Designing a nanobody against anaerobic ribonucleoside-triphosphate reductase

The target is this sequence from the anaerobic ribonucleoside-triphosphate reductase of Clostridiaceae: MKIIKRSGNIESFNLEKIRTSLENCANDVNVTLTEGDIKTILSDILSTLEKTRKDASPTSVYEIRGLIYTILINHKFETLCKAYMFEE

The starting nanobody, numbered sequentially like the target, is: QVQLVESGGGLVQSGDSLRLSCTASGRTSSIDDMGWYRQAPGKRRELVADIDLDGDTDYADSVKGRFTISRDNTKDTVYLQMNSLKPEDTAVYYCNAERFFSDRDYWGKGTQVTVSS

Modelled complex:
């Protein structure tokens, strides 16, 4: 699967970058994010992407950020979500 | 908010070397890519080199073999070593940073590099 960047450039989608970004943000705001939490968040992202596509059409940074927002809210990670989405 | 401060620009002769530095400050843990763009008068801003948090690099064809990007994540600093400079490398060089899955970029104010023949 490919991802469309903000610039319009197309790159390989790297799910591990989602993990890294969540771990870094959690550390910044002292939120505990277990391996189980991370696996569930990543699984929900992939499941949603599969449901919205029949083929290997690309995702975008905007879609991924929206999924992160929704999934963090659904799992009650409100502090983490706010820090991730609205960085100063 | 992330702020970027460049240094190391100047006037040099063809064949000389320069090393640019760019230090990020603020909420730097959200940064994935850092890099350098340049803009010569009357031209569009173009990518020179970038490096992600894992050390993966990309270079413009026009600078491959002459320029080297490197990054010190403990100092949130990216470096551009520019060797064998040519007059065509004359430009304002801008530091850029992108967050993971970026909805915005951060840009420095730029540093002038002038290469005389």
């Amino acid at each position: 699967m490919k991802i469309i960047k903000r610039s319009g450039n197309i790159e390989s989608f790297n799910l591990e970058k989602i993990r890294t970004s969540l771990e870094n943000c959690a550390n910044d705001v002292n939120v505990t994010l277990t391996e189980g939490d991370i696996k569930t968040i990543l699984s929900d992202i992939l499941s949603t992407l599969e449901k919205t596509r029949k083929d290997a059409s690309p995702t975008s940074v905007y879609e991924i950020r929206g999924l992160i927002y929704t999934i963090l809210i659904n799992h009650k990670f409100e502090t983490l979500c706010k820090a991730y989405m609205f960085e100063e | 908010q992330v702020q970027l401060v460049e240094s190391g620009g100047g006037l040099v002769q063809s064949g000389d070397s320069l090393r640019l530095s760019c230090t990020a400050s603020g909420r730097t843990s959200s940064i994935d890519d850092m890099g350098w763009y340049r803009q010569a008068p009357g031209k569009r801003r173009e990518l020179v080199a970038d490096i992600d948090l894992d050390g993966d690099t990309d270079y413009a064809d026009s600078v491959k073999g002459r320029f080297t990007i490197s990054r010190d994540n403990t100092k949130d600093t990216v470096y551009l070593q520019m060797n064998s400079l040519k007059p065509e490398d004359t430009a304002v060089y801008y530091c850029n940073a992108e967050r993971f899955f970026s909805d915005r970029d951060y840009w420095g104010k730029g540093t002038q590099v002038t290469v005389s023949s």

All structures and effects on binding are computed predictions, not measurements.

Variant 1. L53V, S102G and D103I change binder residues in CDR2 and CDR3. Leu53 grazes target Thr20, Ser102 grazes target Arg6 and Val61, and the Asp103 backbone hydrogen-bonds to Arg6. This variant is predicted to bind far more weakly than the starting design, which remains the baseline. No reliable pose emerges, so no single substitution can be blamed.

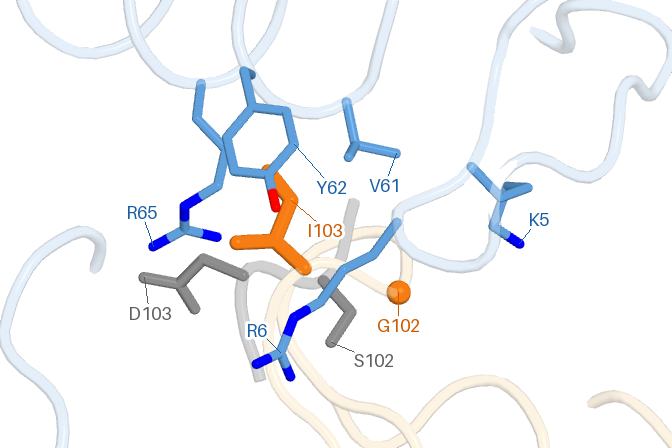
D103I and S102G, laid onto the earlier pose near target Arg6, Val61 and Arg65, with old side chains gray, new ones orange and target residues blue. These views use one predicted model apiece and draw its polar contacts as dashes; the description keeps to bonds found in a majority of the models.

Variant 2. S30L, in CDR1, joins S102G and D103N. Binder Ser30 has no stable contact, while Ser102 and Asp103 lie by target Arg6. Predicted affinity stands above the baseline's, and all three substitutions carry forward. Leu30 packs against target Ser21 and Cys25. Asn103 keeps the Arg6 bond and adds hydrogen bonds to target Arg65 and, through its backbone, Glu87. Added nonpolar contact and the removal of a negative charge near Glu87 may both help, but their effects cannot be separated.

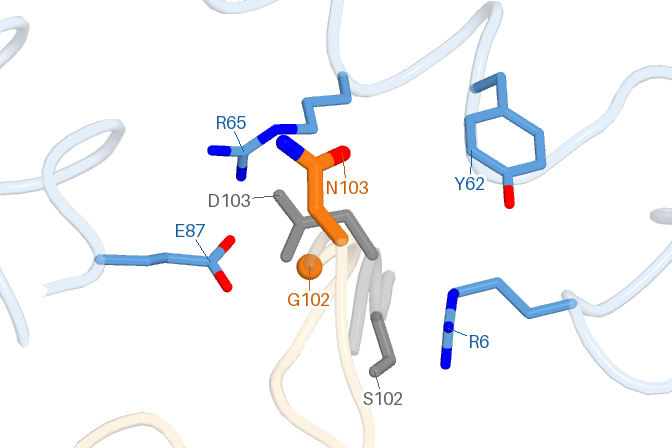
D103N and S102G near target Arg6, Arg65 and Glu87.

Variant 3. F101L replaces a CDR3 ring nestled among target Ile3, Phe13, Lys17, Ile18, Val61, Ile64 and Ile68. With it in place, the binder is expected to fall far short of the baseline. Leu101 reaches only target Val61, Ile64 and Arg65. Leucine is hydrophobic too, but apparently too small to fill this pocket.

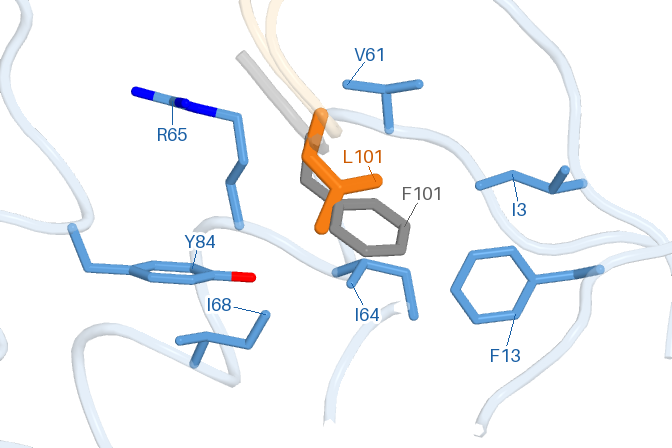
F101L among target Ile3, Phe13, Val61 and Ile64.

Variant 4. R104P alters a CDR3 residue that only brushes target Arg6 and Glu87. This variant is predicted to underperform the baseline. Pro104 makes little contact, and neighbouring Asn103 loses its backbone bond to target Arg6 and its packing against Arg65. Proline's rigid ring probably distorts the loop.

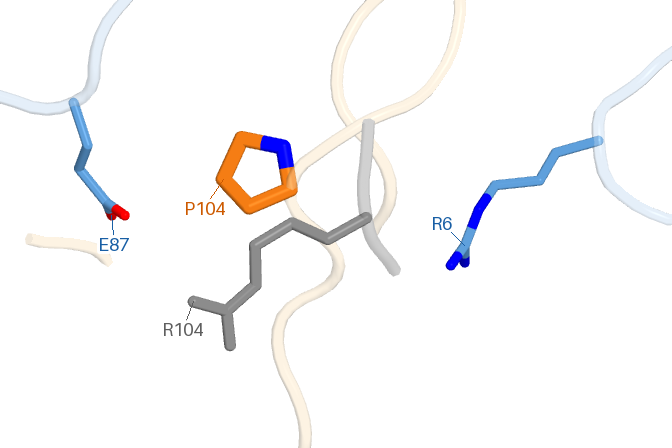
R104P beside target Arg6 and Glu87.

Variant 5. L30M, F100W and F101Y come together. Binder Leu30 rests on target Ser21 and Cys25, Phe100 lies against target Lys17, Thr20 and Ser21, and Phe101 fills the pocket. Computed affinity falls far below the baseline's. The model finds no dependable pose; enlarging both adjacent rings may crowd the site, but that is conjecture.

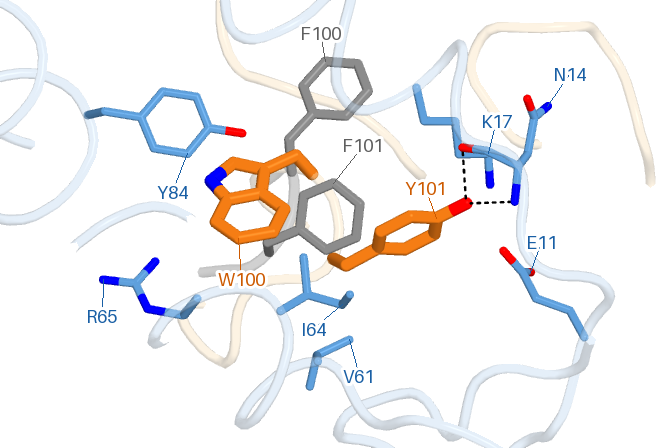
F101Y and F100W near target Asn14, Lys17, Val61 and Arg65.

Variant 6. R99H, F101Y and N103G all lie in CDR3. Besides Phe101 in the pocket, they replace Arg99, which contacts target Glu87 and the Tyr84 backbone, and Asn103, which bonds to target Arg6, Arg65 and Glu87. With these in place, the binder is predicted to trail the baseline. Tyr101 stays in the pocket and bonds to the target Asn14 backbone, but His99 and Gly103 lose their predecessors' hydrogen bonds. Those losses could explain the decline without tyrosine being at fault.

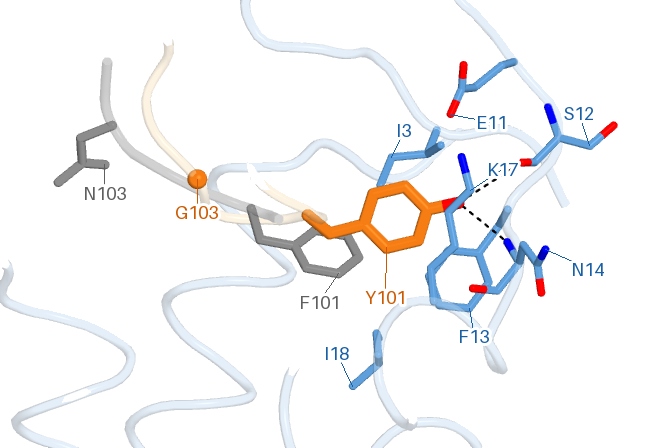
F101Y and N103G, with target Ile3, Phe13, Asn14 and Ile18.

Variant 7. N103S shortens the binder residue whose side chain hydrogen-bonds to target Arg65 and whose backbone bonds to Arg6 and Glu87. This variant is predicted to outperform the baseline, and replaces it. Ser103 keeps the backbone bonds and still packs against Arg65, but its side chain now bonds to Glu87. A short hydroxyl donor seems well suited to that carboxylate.

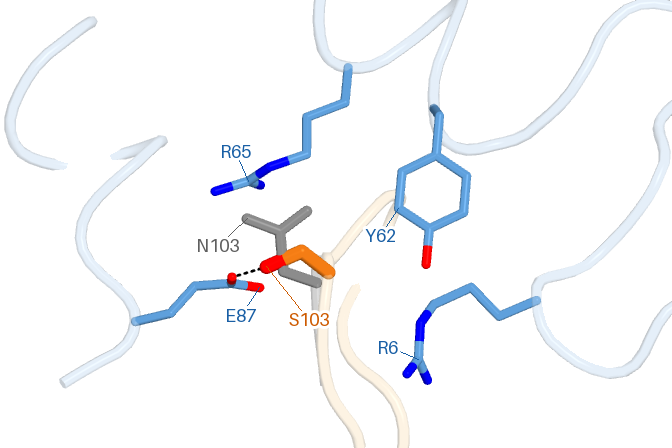
N103S among target Arg6, Arg65 and Glu87.

Variant 8. L30F, F101Y and D105N alter binder Leu30, now against target Ser21, Asn24 and Cys25, Phe101 in the pocket, and Asp105, which forms a salt bridge with target Arg6. Predicted affinity drops far below the baseline's. No credible pose results. Since tyrosine fits the pocket in variant 6, the bulkier Phe30 or the lost charge may contribute.

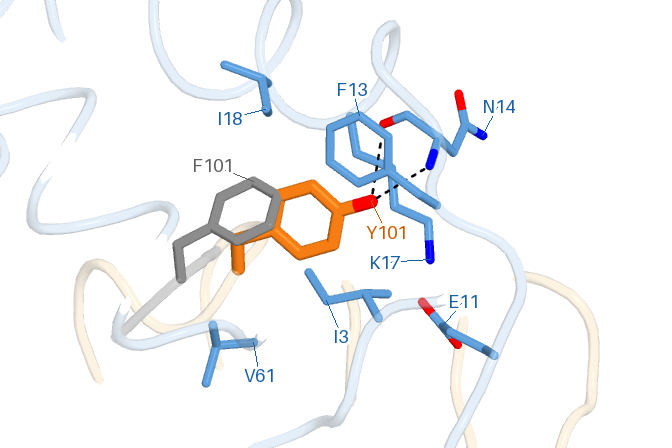
F101Y near target Ile3, Phe13, Asn14 and Val61.

Variant 9. R27P, D33Y and D105Y replace charged binder residues. Arg27 pairs with target Asp28 and bonds to the Ala83 backbone, Asp33 pairs with target Lys5, and Asp105 with target Arg6. The resulting binder is expected to do much worse than the baseline. Pro27 makes no lasting contact, Tyr33 bonds to target Glu11, and Tyr105 rests against Arg6. These contacts probably cannot make up for the lost salt bridges and Ser103's lost bonds to target Glu87.

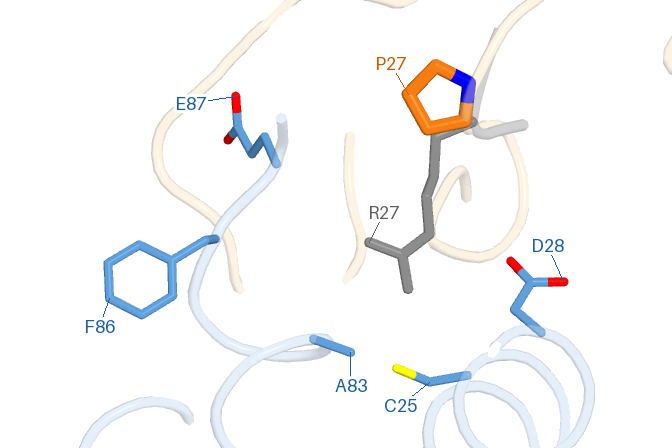
R27P near target Asp28, Ala83 and Glu87.

Variant 10. R104Y replaces the binder arginine that now packs against target Glu87. This variant is predicted to underperform the baseline by a wide margin. Tyr104 hardly meets the target, and binder Arg99 and Ser103 lose bonds to target Phe86 and Glu87, respectively. Arginine may help hold this acidic tail in place, which neither tyrosine nor proline could do by charge.

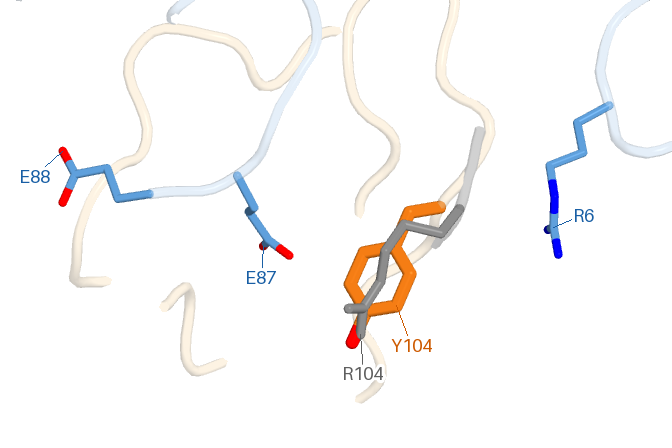
R104Y beside target Arg6, Glu87 and Glu88.

Variant 11. D33Q, D52I and D54R remove acidic groups from CDR1 and CDR2. Asp33 and Asp52 pair with target Lys5 and Lys17, while Asp54 skims target Asn14. Modelled affinity stands far below the baseline's. Both salt bridges vanish, Arg54 bonds to target Asn24, and binder Arg27, Ser29 and Leu30 lose contacts. The added net positive charge likely suits these lysines poorly.

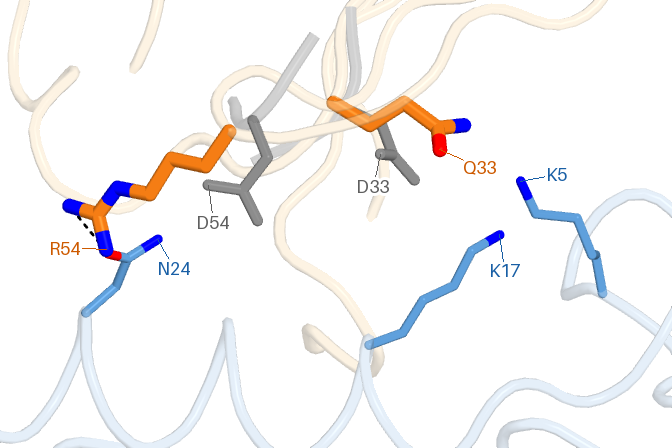
D33Q and D54R near target Lys5, Lys17 and Asn24, with the old binder laid onto the new pose.

Variant 12. L30R, D52R and S103T change binder Leu30, on target Ser21, Asn24 and Cys25; Asp52, paired with target Lys17; and Ser103, bonded to target Glu87. With these in place, the binder is predicted to lag far behind the baseline. Arg30 takes over binder Arg27's bonds to target Asp28 and Ala83, Arg52 loses the Lys17 pairing, and Thr103 lets go of Glu87. Arg30 thus seems largely to displace existing contacts, though no substitution is isolated.

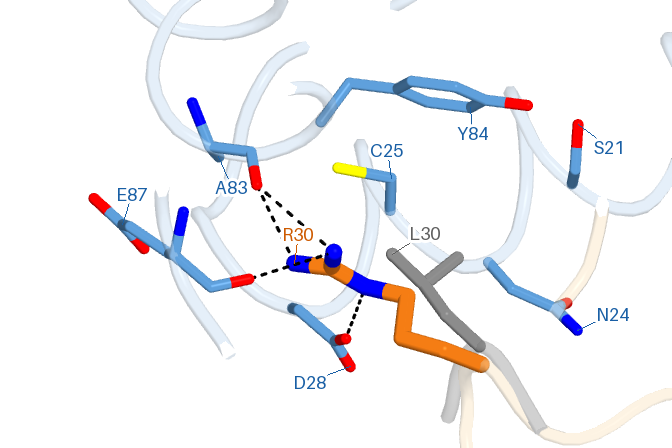
L30R near target Cys25, Asp28, Ala83 and Glu87.

Variant 13. F100L replaces the binder ring lying across target Lys17, Thr20 and Ser21. This variant is predicted to bind less well than the baseline. Leu100 keeps Lys17 and Ser21 but misses Thr20, suggesting that a broad ring covers this helix face better.

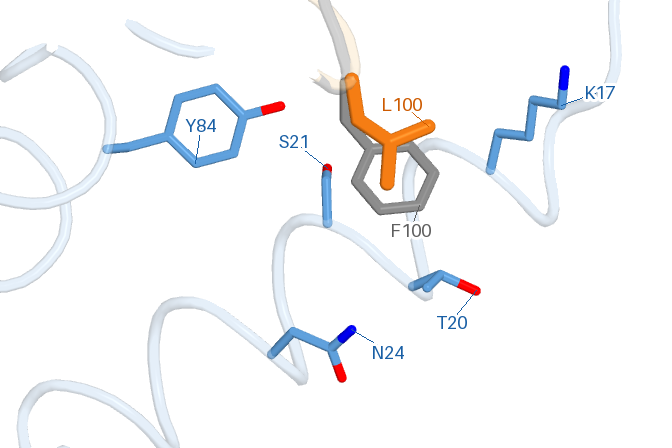
F100L against target Lys17, Thr20 and Ser21.

Variant 14. L30I swaps the binder leucine on target Ser21, Asn24 and Cys25 for its isomer. Computed affinity sits below the baseline's. Ile30 loses that packing and merely grazes target Asp28. Branching next to the backbone probably gives it the wrong shape for this patch.

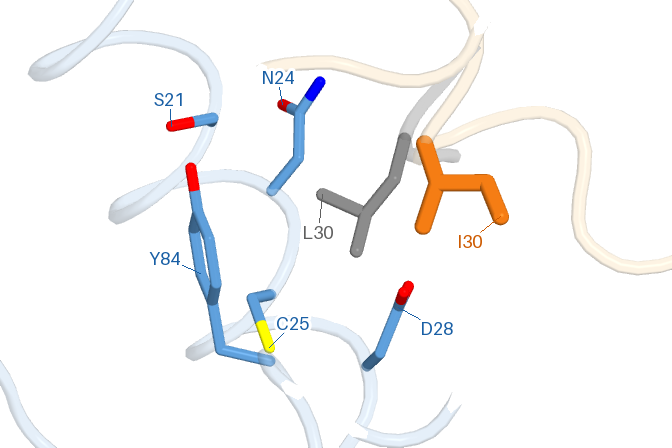
L30I near target Ser21, Asn24, Cys25 and Asp28.

Variant 15. G102K adds a side chain where the binder passes lightly by target Arg6, Val61, Arg65 and Glu87. With it, the binder is expected to perform far below the baseline. Lys102 gains no firm contact, and Ser103 loses its bonds to target Glu87. Lysine's bulk, or its charge near Arg65, may unsettle the loop.

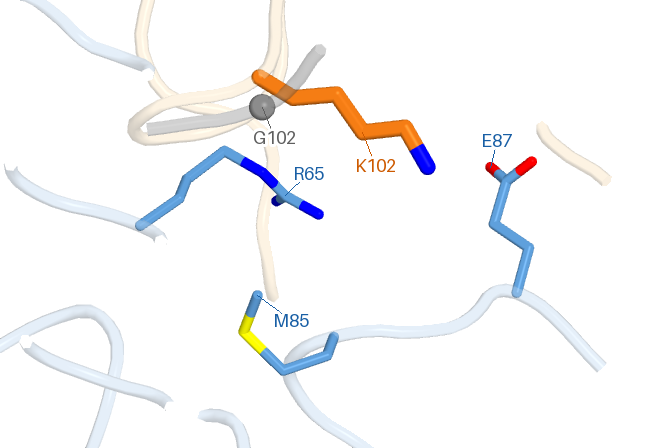
G102K near target Arg65, Met85 and Glu87.

Variant 16. S103P replaces the binder serine that holds target Glu87 through both backbone and side chain. This variant is predicted to underperform the baseline. Pro103 retains contact with target Arg6 and Arg65 but loses Glu87, plausibly because proline has neither a backbone NH nor a hydroxyl to donate.

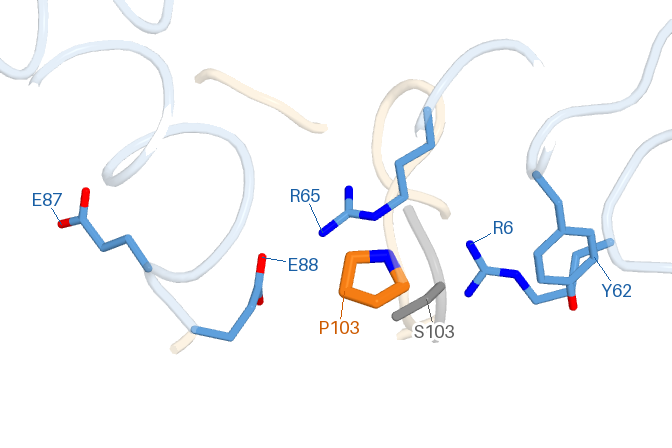
S103P among target Arg6, Arg65 and Glu87.

The best design is variant 7, which carries S30L, S102G and D103S relative to the start and is predicted to bind far better, with a confidently modelled interface: QVQLVESGGGLVQSGDSLRLSCTASGRTSLIDDMGWYRQAPGKRRELVADIDLDGDTDYADSVKGRFTISRDNTKDTVYLQMNSLKPEDTAVYYCNAERFFGSRDYWGKGTQVTVSS

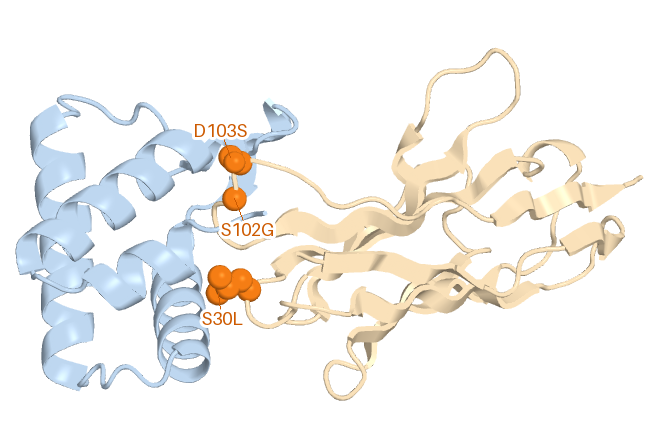
The final complex, with the target pale blue, the binder pale orange and side chains differing from the start as orange spheres.

The predictions favor an interface built around two CDR3 rings: Phe101 in the hydrophobic pocket of target Ile3, Phe13, Ile18, Val61 and Ile64, and Phe100 across target Lys17, Thr20 and Ser21. Leucine is a poorer choice at both, especially 101. At binder position 30, however, leucine suits the patch around target Cys25 better than isoleucine.

Next to the rings, the predictions favor a small residue at binder position 102, serine at 103 and arginine at 104, which with Arg99 secure the target's tail around Glu87. They also support keeping charges complementary: binder Arg27 against target Asp28, Asp32 and Asp52 against target Lys17, Asp33 against target Lys5, and Asp105 against target Arg6, although none of these is tested alone. They argue against proline at 103 or 104, tyrosine at 104, lysine at 102, and stripping away the acidic residues that face the target's lysines.